Engineer: What stands out at this site on the PPPDE domain-containing protein from Rickenella mellea?

Analyst: A methionine on a target helix, offering a flexible, greasy side chain beside a stretch of strands and polar loops. All the structures here are computed, as is every verdict on whether an edit helps, harms or leaves binding alone.

Engineer: The target sequence is: MSLNGIYVVTYARTSTGGGLFHWGIVIKTADAVKGVLYHAMQFPAWHYEEREHDFEASQTGVLALKIGNIPARWGPQQFNYLFKQIPVGDTPDFTCRVWVLRAVQLLVANNEAEYVLVCKGIIQCPNVEALEAEVKHKAGPVRNRVMLGGSSSVQISETSS

The starting design, a 63-residue minibinder, is: MSDEEELEEFIAEMILLRILLIIIEEQYRNGLISEEEYERIRRSLLRYMRIAIEDYLGYYRIA

Co-folded model of the target and the binder:
Amino acid sequence: MSLNGIYVVTYARTSTGGGLFHWGIVIKTADAVKGVLYHAMQFPAWHYEEREHDFEASQTGVLALKIGNIPARWGPQQFNYLFKQIPVGDTPDFTCRVWVLRAVQLLVANNEAEYVLVCKGIIQCPNVEALEAEVKHKAGPVRNRVMLGGSSSVQISETSS
Amino acid sequence: MSDEEELEEFIAEMILLRILLIIIEEQYRNGLISEEEYERIRRSLLRYMRIAIEDYLGYYRIA
């Protein structure tokens, strides 16, 4: 399935117990050549990165979970403006997953109204912890398949829209 | 995660991947998978071994 929307994405890291993944946000429209990846990277020091990215071509991509639709007037710049303000590496417990959960919370709390007259949340995710659990639950089996030469998976969230 | 826990996870991952490589070679030798399937899975497991090494060494990158 080609990407069209806002996705939480996971990439393979160490796989012992509990599904260790790198987490990010990808946005893509069906008509765009590539998507845009937004995430926090640990090395050489924790930093935010925004870059063009083709998730389906990724050698390490595991799960892309659709969490919502891109607002009609939003493009990569609006998402970058929103996400670049998220604290990165601010606590000893900070991880790329924590960054993504903060990004999801921002998408819930902010709406298109900052730029237009019509007001509603960018995504509808009443329980961010349930979304986190959903990602972990769905990514584990996909990682096993991909490790054995199978394809990454594009799925639709049951906890966010 | 402590340095000891990180090392233990790395070692466990490398052992798991090595065991999987042994298993698929045995399946190939027993005629349960084709040479083409064996090579595909083997390349993938070796790629995951490189990912694990790069991650442990701090060179992990999204490709």
């Amino acid at each position: 399935m080609s990407l069209n929307g806002i996705y939480v994405v996971t990439y393979a890291r160490t796989s012992t117990g509990g599904g260790l993944f790198h987490w990010g946000i990808v946005i893509k429209t069906a008509d765009a050549v590539k998507g845009v990846l937004y995430h926090a990277m640990q090395f050489p020091a924790w930093h935010y990165e925004e870059r063009e990215h083709d998730f389906e071509a990724s050698q390490t991509g595991v799960l892309a979970l659709k969490i919502g639709n891109i607002p009609a007037r939003w493009g990569p710049q609006q998402f970058n403006y929103l996400f670049k303000q998220i604290p990165v590496g601010d606590t000893p417990d900070f991880t790329c997953r924590v960054w993504v959960l903060r990004a999801v919370q921002l998408l819930v709390a902010n709406n298109e109204a900052e730029y237009v007259l019509v007001c509603k949340g960018i995504i509808q995710c009443p329980n961010v912890e349930a979304l986190e659990a959903e990602v972990k639950h769905k990514a584990g089996p996909v990682r096993n398949r991909v490790m054995l030469g199978g394809s990454s998976s594009v799925q639709i969230s049951e906890t966010s829209s | 995660m402590s340095d000891e826990e990180e090392l233990e996870e790395f070692i466990a991952e490398m052992i798991l991947l090595r065991i999987l490589l042994i298993i698929i070679e045995e399946q190939y030798r027993n005629g349960l998978i084709s040479e083409e399937e064996y090579e595909r899975i083997r390349r993938s497991l070796l790629r995951y071994m490189r990912i694990a090494i790069e991650d442990y060494l701090g060179y992990y990158r999204i490709a």

How do they fit together?

Analyst: The binder's first helix lays Leu17 and Leu20 against that methionine, the target's Met147. Its second helix runs from the target's Leu148 to Arg13, and its tail loop reaches the target's Tyr11 and His22.

Engineer: The first step is Ile41Leu, in the binder's second helix. What happens?

Analyst: Predicted binding is weaker. Ile41 packs against the target's Leu148, while the leucine variant has no reliable pose. The two side chains are equally large, so branching may matter here. The starting design remains the current lead.

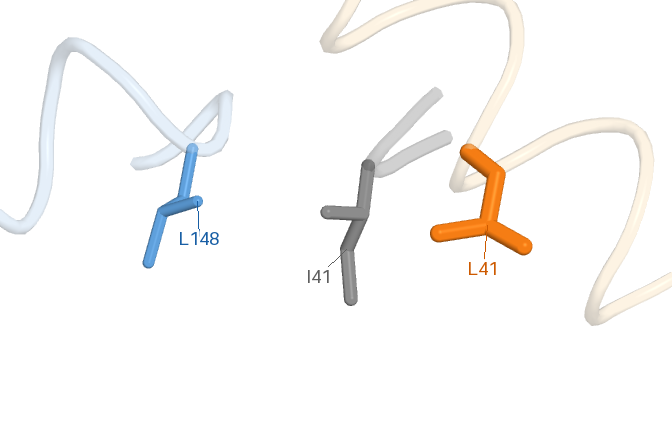
Ile41Leu beside the target's Leu148, with the old side chain gray, the new one orange and target residues blue. In every panel, a dashed line is a polar contact in that particular model; the text counts only contacts that most of the models share.

Engineer: What about Leu17Phe in the first helix, with Gly58Trp in the tail?

Analyst: The pair is predicted to destabilize the complex and is dropped. Leu17 rests on the target's Met147, and Gly58 only grazes its Phe43. Both edits add bulk, but with no trustworthy pose, neither can be singled out.

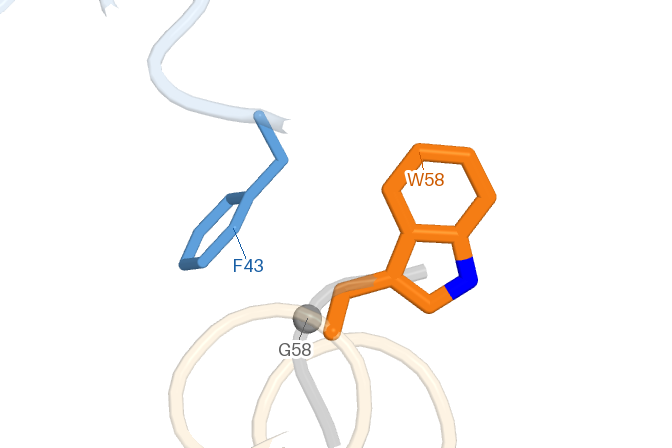
Gly58Trp near the target's Phe43, with the variant overlaid on the earlier design's pose.

Engineer: And Leu16Ile, in the first helix?

Analyst: Predicted binding is about the same. Leu16 has no lasting contact with the target, which may explain the indifference, although the variant's placement is uncertain. Leucine stays.

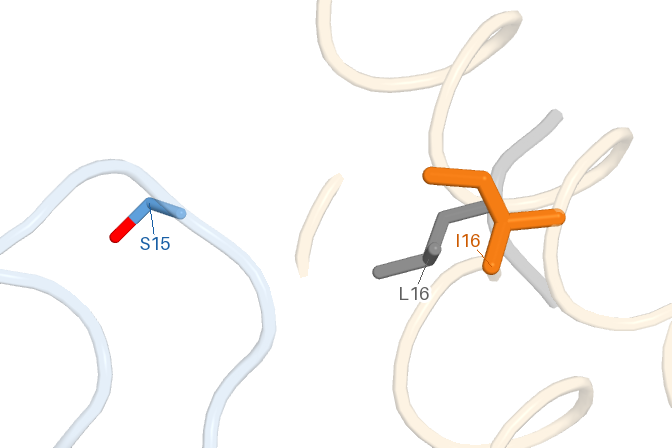
Leu16Ile, shown with the target's Ser15.

Engineer: How does Ile62Tyr fare in the tail?

Analyst: It weakens predicted binding. Ile62 nestles against the target's Tyr11, His22 and Leu37, and its backbone hydrogen-bonds to Arg51. A long phenolic ring may not fit there, but no dependable pose confirms that. Isoleucine is kept.

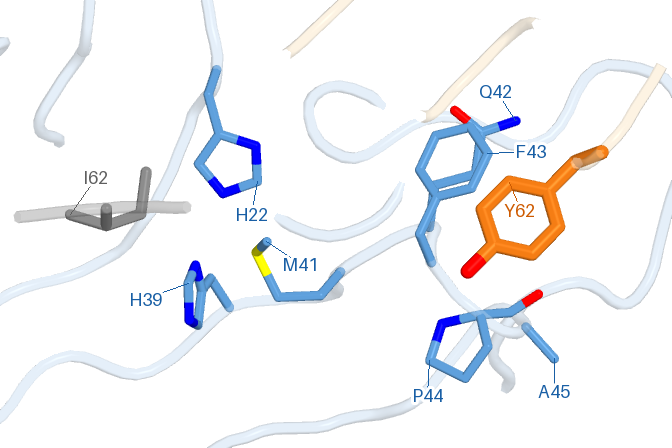
Ile62Tyr overlaid on the earlier design's pose, near target residues including His22, His39 and Phe43.

Engineer: Suppose Ala12Ile in the first helix comes with Ala63Phe at the tail's tip.

Analyst: Predicted binding is weaker, so neither is adopted. The binder's Ala12 makes no steady contact, while Ala63 uses its backbone to hydrogen-bond with the target's Ser58 and Gln59. A ring might disturb that polar spot, but the pose is unresolved and either edit could be responsible.

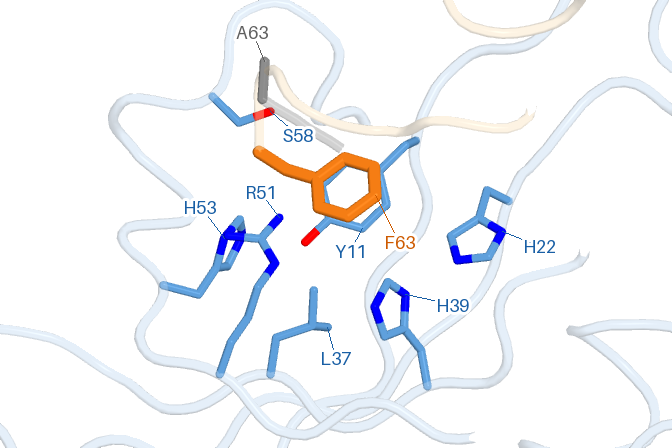
Ala63Phe among target residues including Tyr11, Arg51, His53 and Ser58.

Engineer: What does Glu6Lys do, early in the first helix?

Analyst: It is predicted to stabilize the complex and joins the current lead. Neither side chain steadily touches the target. Elsewhere, binder Arg40 gains packing on target Gly149 and binder Ile51 on target Arg13, while binder Glu13 loses its salt bridge to target Arg143. Reversing a charge on this acidic helix may act indirectly, but the contacts don't explain the gain.

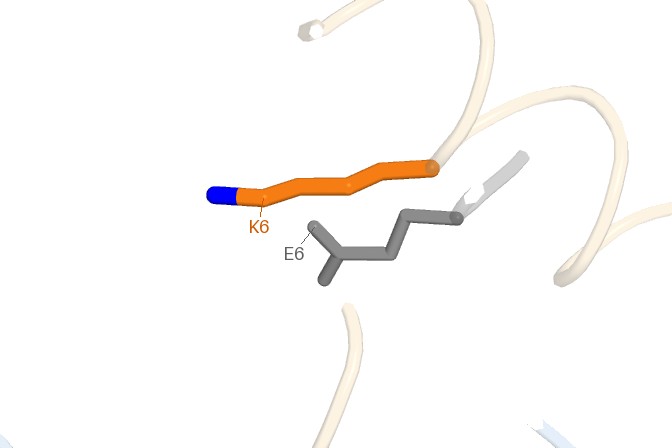
Glu6Lys, with no target residue near enough to draw.

Engineer: Next, Leu45Lys with Asp55Trp, both in the second helix?

Analyst: Predicted binding is far weaker, and both are discarded. Leu45 brushes the target's Met147 and Leu148, while Asp55 forms a salt bridge with its Arg13 and a hydrogen bond with Thr14. The variant has no credible pose. Putting a charge beside greasy residues and removing a charge pair could each be costly.

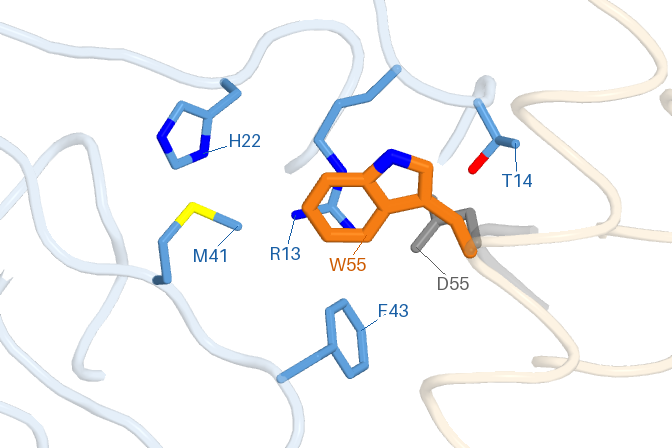
Asp55Trp overlaid on the earlier design's pose, near target residues including Arg13 and Thr14.

Engineer: And Ala63Asp at the tail's tip?

Analyst: Predicted binding is stronger. In the current lead, Ala63 only skims the target's Ser58, Gln59 and Thr60. Aspartate packs against Ser58 and hydrogen-bonds to it and to the Gln59 backbone. The binder's Glu13 also regains its salt bridge. A short carboxylate plausibly suits this loop's hydrogen-bond donors, and it is carried forward.

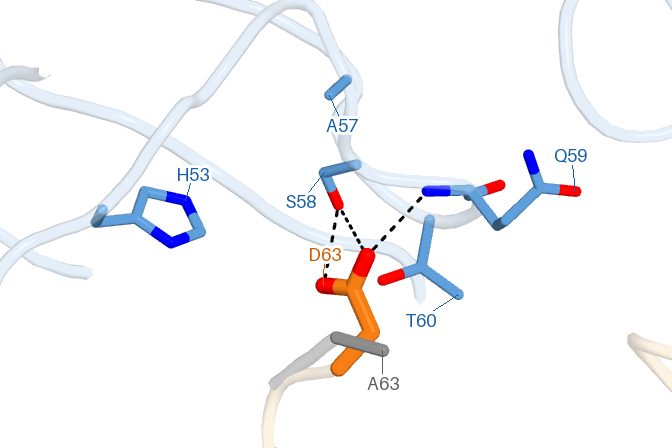
Ala63Asp beside target residues including Ser58, Gln59 and Thr60.

Engineer: What comes of Leu45Phe?

Analyst: The edit is predicted to destabilize the complex. Leucine now leans on the target's Met147, and phenylalanine reaches Leu148 too. However, the binder loses Glu9's hydrogen bond to target Ser15, Glu13's salt bridge and Tyr48's packing on target Val146. Despite some new packing elsewhere, the ring seems to shift the binder unfavorably, so leucine stays.

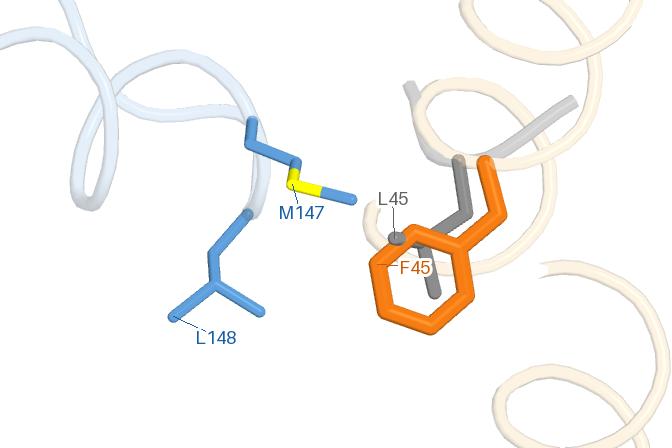
Leu45Phe against the target's Met147 and Leu148.

Engineer: How about Arg47Phe, on the same helix?

Analyst: Weaker predicted binding follows, so arginine remains. Arg47 packs on the target's Gln59 and hydrogen-bonds to it. Phenylalanine lies against Gln59 and Thr60 without that bond. Contacts also rearrange elsewhere, with binder Leu45 leaving Met147, so a rigid ring may sit awkwardly on this polar loop.

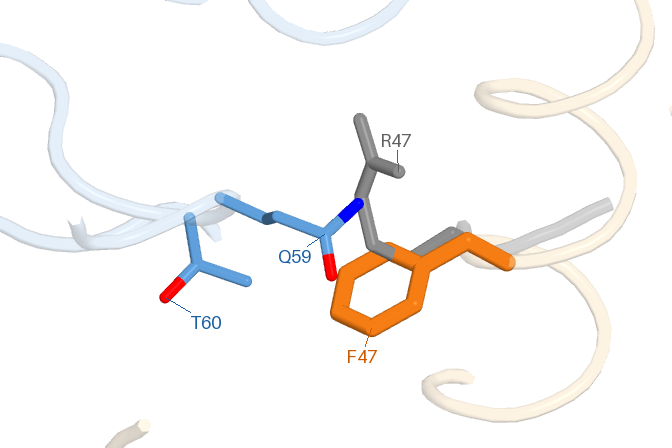
Arg47Phe next to the target's Gln59 and Thr60.

Engineer: Back on the first helix, what about Glu9Ile?

Analyst: It is predicted to destabilize the complex and is set aside. Glu9 hydrogen-bonds to the target's Ser15, whereas isoleucine can only press against Ser15 and Thr16. The binder's Glu13 salt bridge goes too. These hydroxyl-bearing residues probably prefer a polar partner.

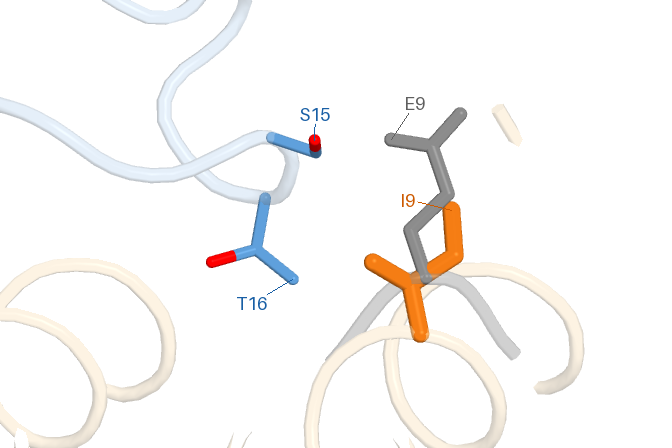
Glu9Ile beside the target's Ser15 and Thr16.

Engineer: And Glu13Asp in that helix, together with Tyr59Glu in the tail?

Analyst: Together they strengthen predicted binding, and both enter the current lead. Glu13 packs on the target's Thr14 and pairs with Arg143. The shorter aspartate instead hydrogen-bonds to the backbone of Ser15 and Thr16, and to the Thr16 side chain. The binder's Lys6 and Phe10 also meet Thr16, though Glu9 loses its hydrogen bond. Binder residue 59 rests on target Phe43 either way. A closer grip on the loop may help, but neither edit is tested alone.

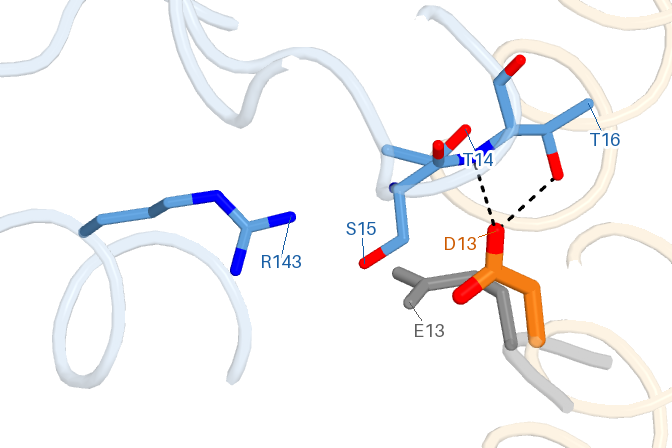
Glu13Asp with the target's Thr14, Ser15, Thr16 and Arg143.

Engineer: What happens with Tyr48Phe, in the second helix?

Analyst: The complex is predicted to be more stable, and the edit is kept. Tyr48 packs on the target's Ala12 and Met147, and phenylalanine adds Arg143 and Val146. Binder Leu17 returns to Met147, while Phe10 lets go of target Thr16. Removing the hydroxyl probably lets the ring settle into a largely nonpolar hollow without burying a polar group.

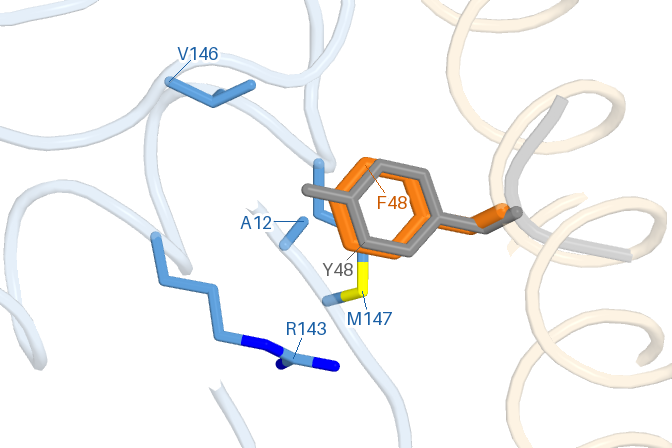
Tyr48Phe among the target's Ala12, Arg143, Val146 and Met147.

Engineer: Take Arg29Glu in the first helix with Arg47Ile in the second.

Analyst: Predicted binding is essentially unchanged, so the current lead stands. Binder residue 29 makes no steady contact in either form. Ile47 keeps the packing on the target's Gln59 but gives up the hydrogen bond. That bond may be dispensable, making shape the likelier trouble with phenylalanine, though Arg29Glu could be masking a cost.

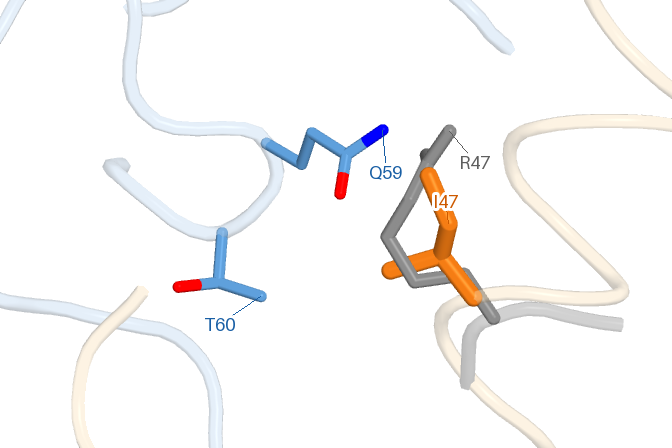
Arg47Ile beside the target's Gln59 and Thr60.

Engineer: What does Ser44Gly do in the second helix?

Analyst: It leaves predicted binding about level and is not adopted. Ser44 hydrogen-bonds to the backbone of the target's Val146 and Met147, which glycine hardly touches. Binder Leu45 gains a backbone hydrogen bond with Met147, and binder Arg40 switches from the Gly149 backbone to that of Leu148. The neighbors appear to compensate.

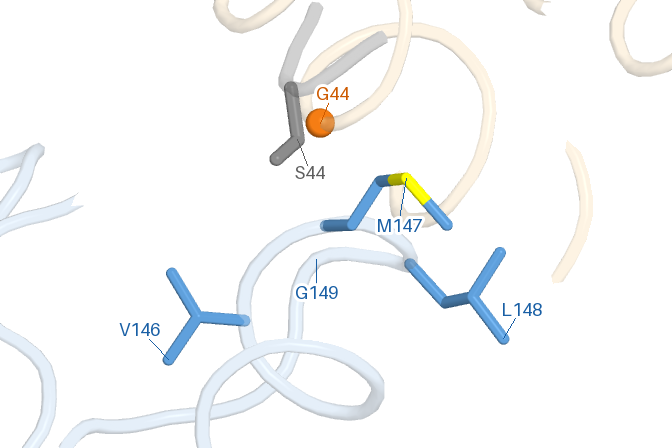
Ser44Gly facing the target's Val146, Met147, Leu148 and Gly149.

Engineer: And Ser44Gly combined with Leu17Phe?

Analyst: Again predicted binding holds steady, and the current lead is retained. Phe17 packs on the target's Met147 as leucine does, and glycine brings the same backbone rearrangement. The ring seems tolerated here, which casts suspicion on Gly58Trp in the earlier pair, although the surrounding design differs.

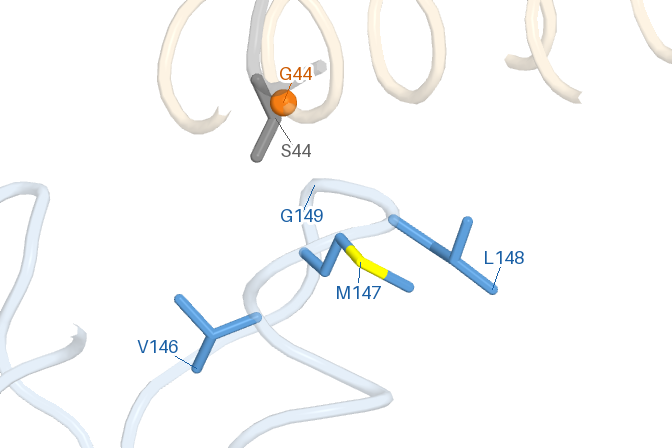
Ser44Gly, from the variant also carrying Leu17Phe, with the target's Val146 through Gly149.

Engineer: What about Asp55Gly?

Analyst: Predicted binding is weaker, so aspartate stays. Asp55 packs on the target's Arg13 and Gly17, forms a salt bridge with Arg13 and hydrogen-bonds to Thr14. Glycine keeps only a faint touch on Arg13 and Thr16, and it generally loosens helices too. This edit stands alone, supporting the idea that the carboxylate anchors the loop.

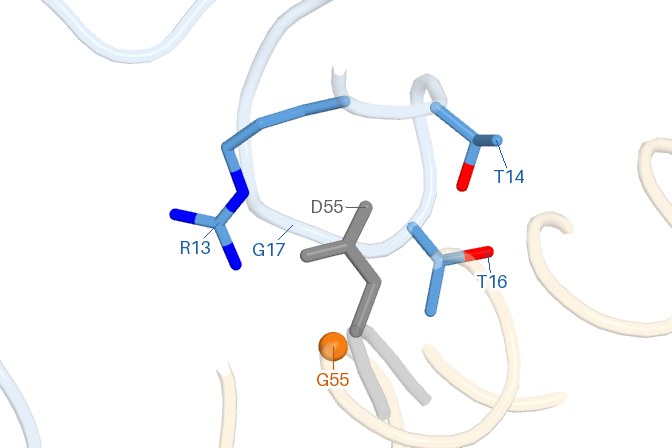
Asp55Gly with the target's Arg13, Thr14, Thr16 and Gly17.

Engineer: Which design comes out best overall?

Analyst: The one carrying Glu6Lys, Glu13Asp, Tyr48Phe, Tyr59Glu and Ala63Asp. Its predicted binding is far stronger than the starting design's, and its interface is modelled with confidence.

Its sequence is: MSDEEKLEEFIADMILLRILLIIIEEQYRNGLISEEEYERIRRSLLRFMRIAIEDYLGEYRID

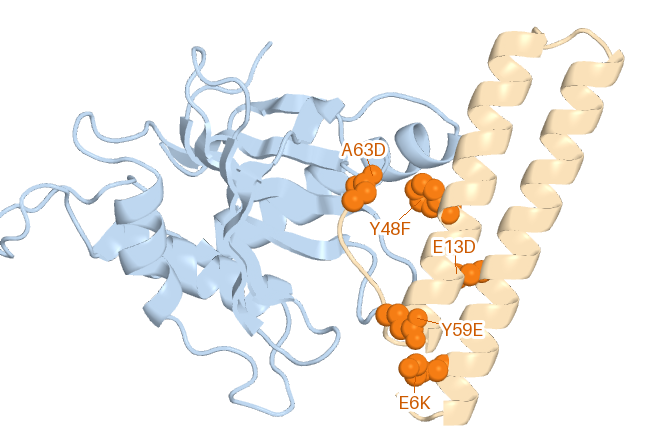
The whole final complex, with the target pale blue, the binder pale orange and the side chains that differ from the start as orange spheres.

Engineer: So what does this target want from a binder?

Analyst: The predictions favor well-fitted nonpolar side chains around the target's Met147 and Leu148: phenylalanine at binder position 48, isoleucine at 41, leucine at 45, and leucine or possibly phenylalanine at 17. In the tail, they favor Ile62 against the target's Tyr11 and His22.

Along the target's polar loops, they favor carboxylates: binder Asp55 for Arg13 and Thr14, Asp63 for Ser58 through Thr60, and Glu9 for Ser15. Binder Asp13 also reaches Ser15, but its support is shared with Glu59. Lys6 is favored for unclear reasons, and Ser44 appears replaceable by glycine.

The predictions argue against aromatic rings at binder positions 45, 47 and 62, leucine at 41, and stripping the acid from 9 or 55. Extra greasy contact alone does not earn stronger predicted binding here.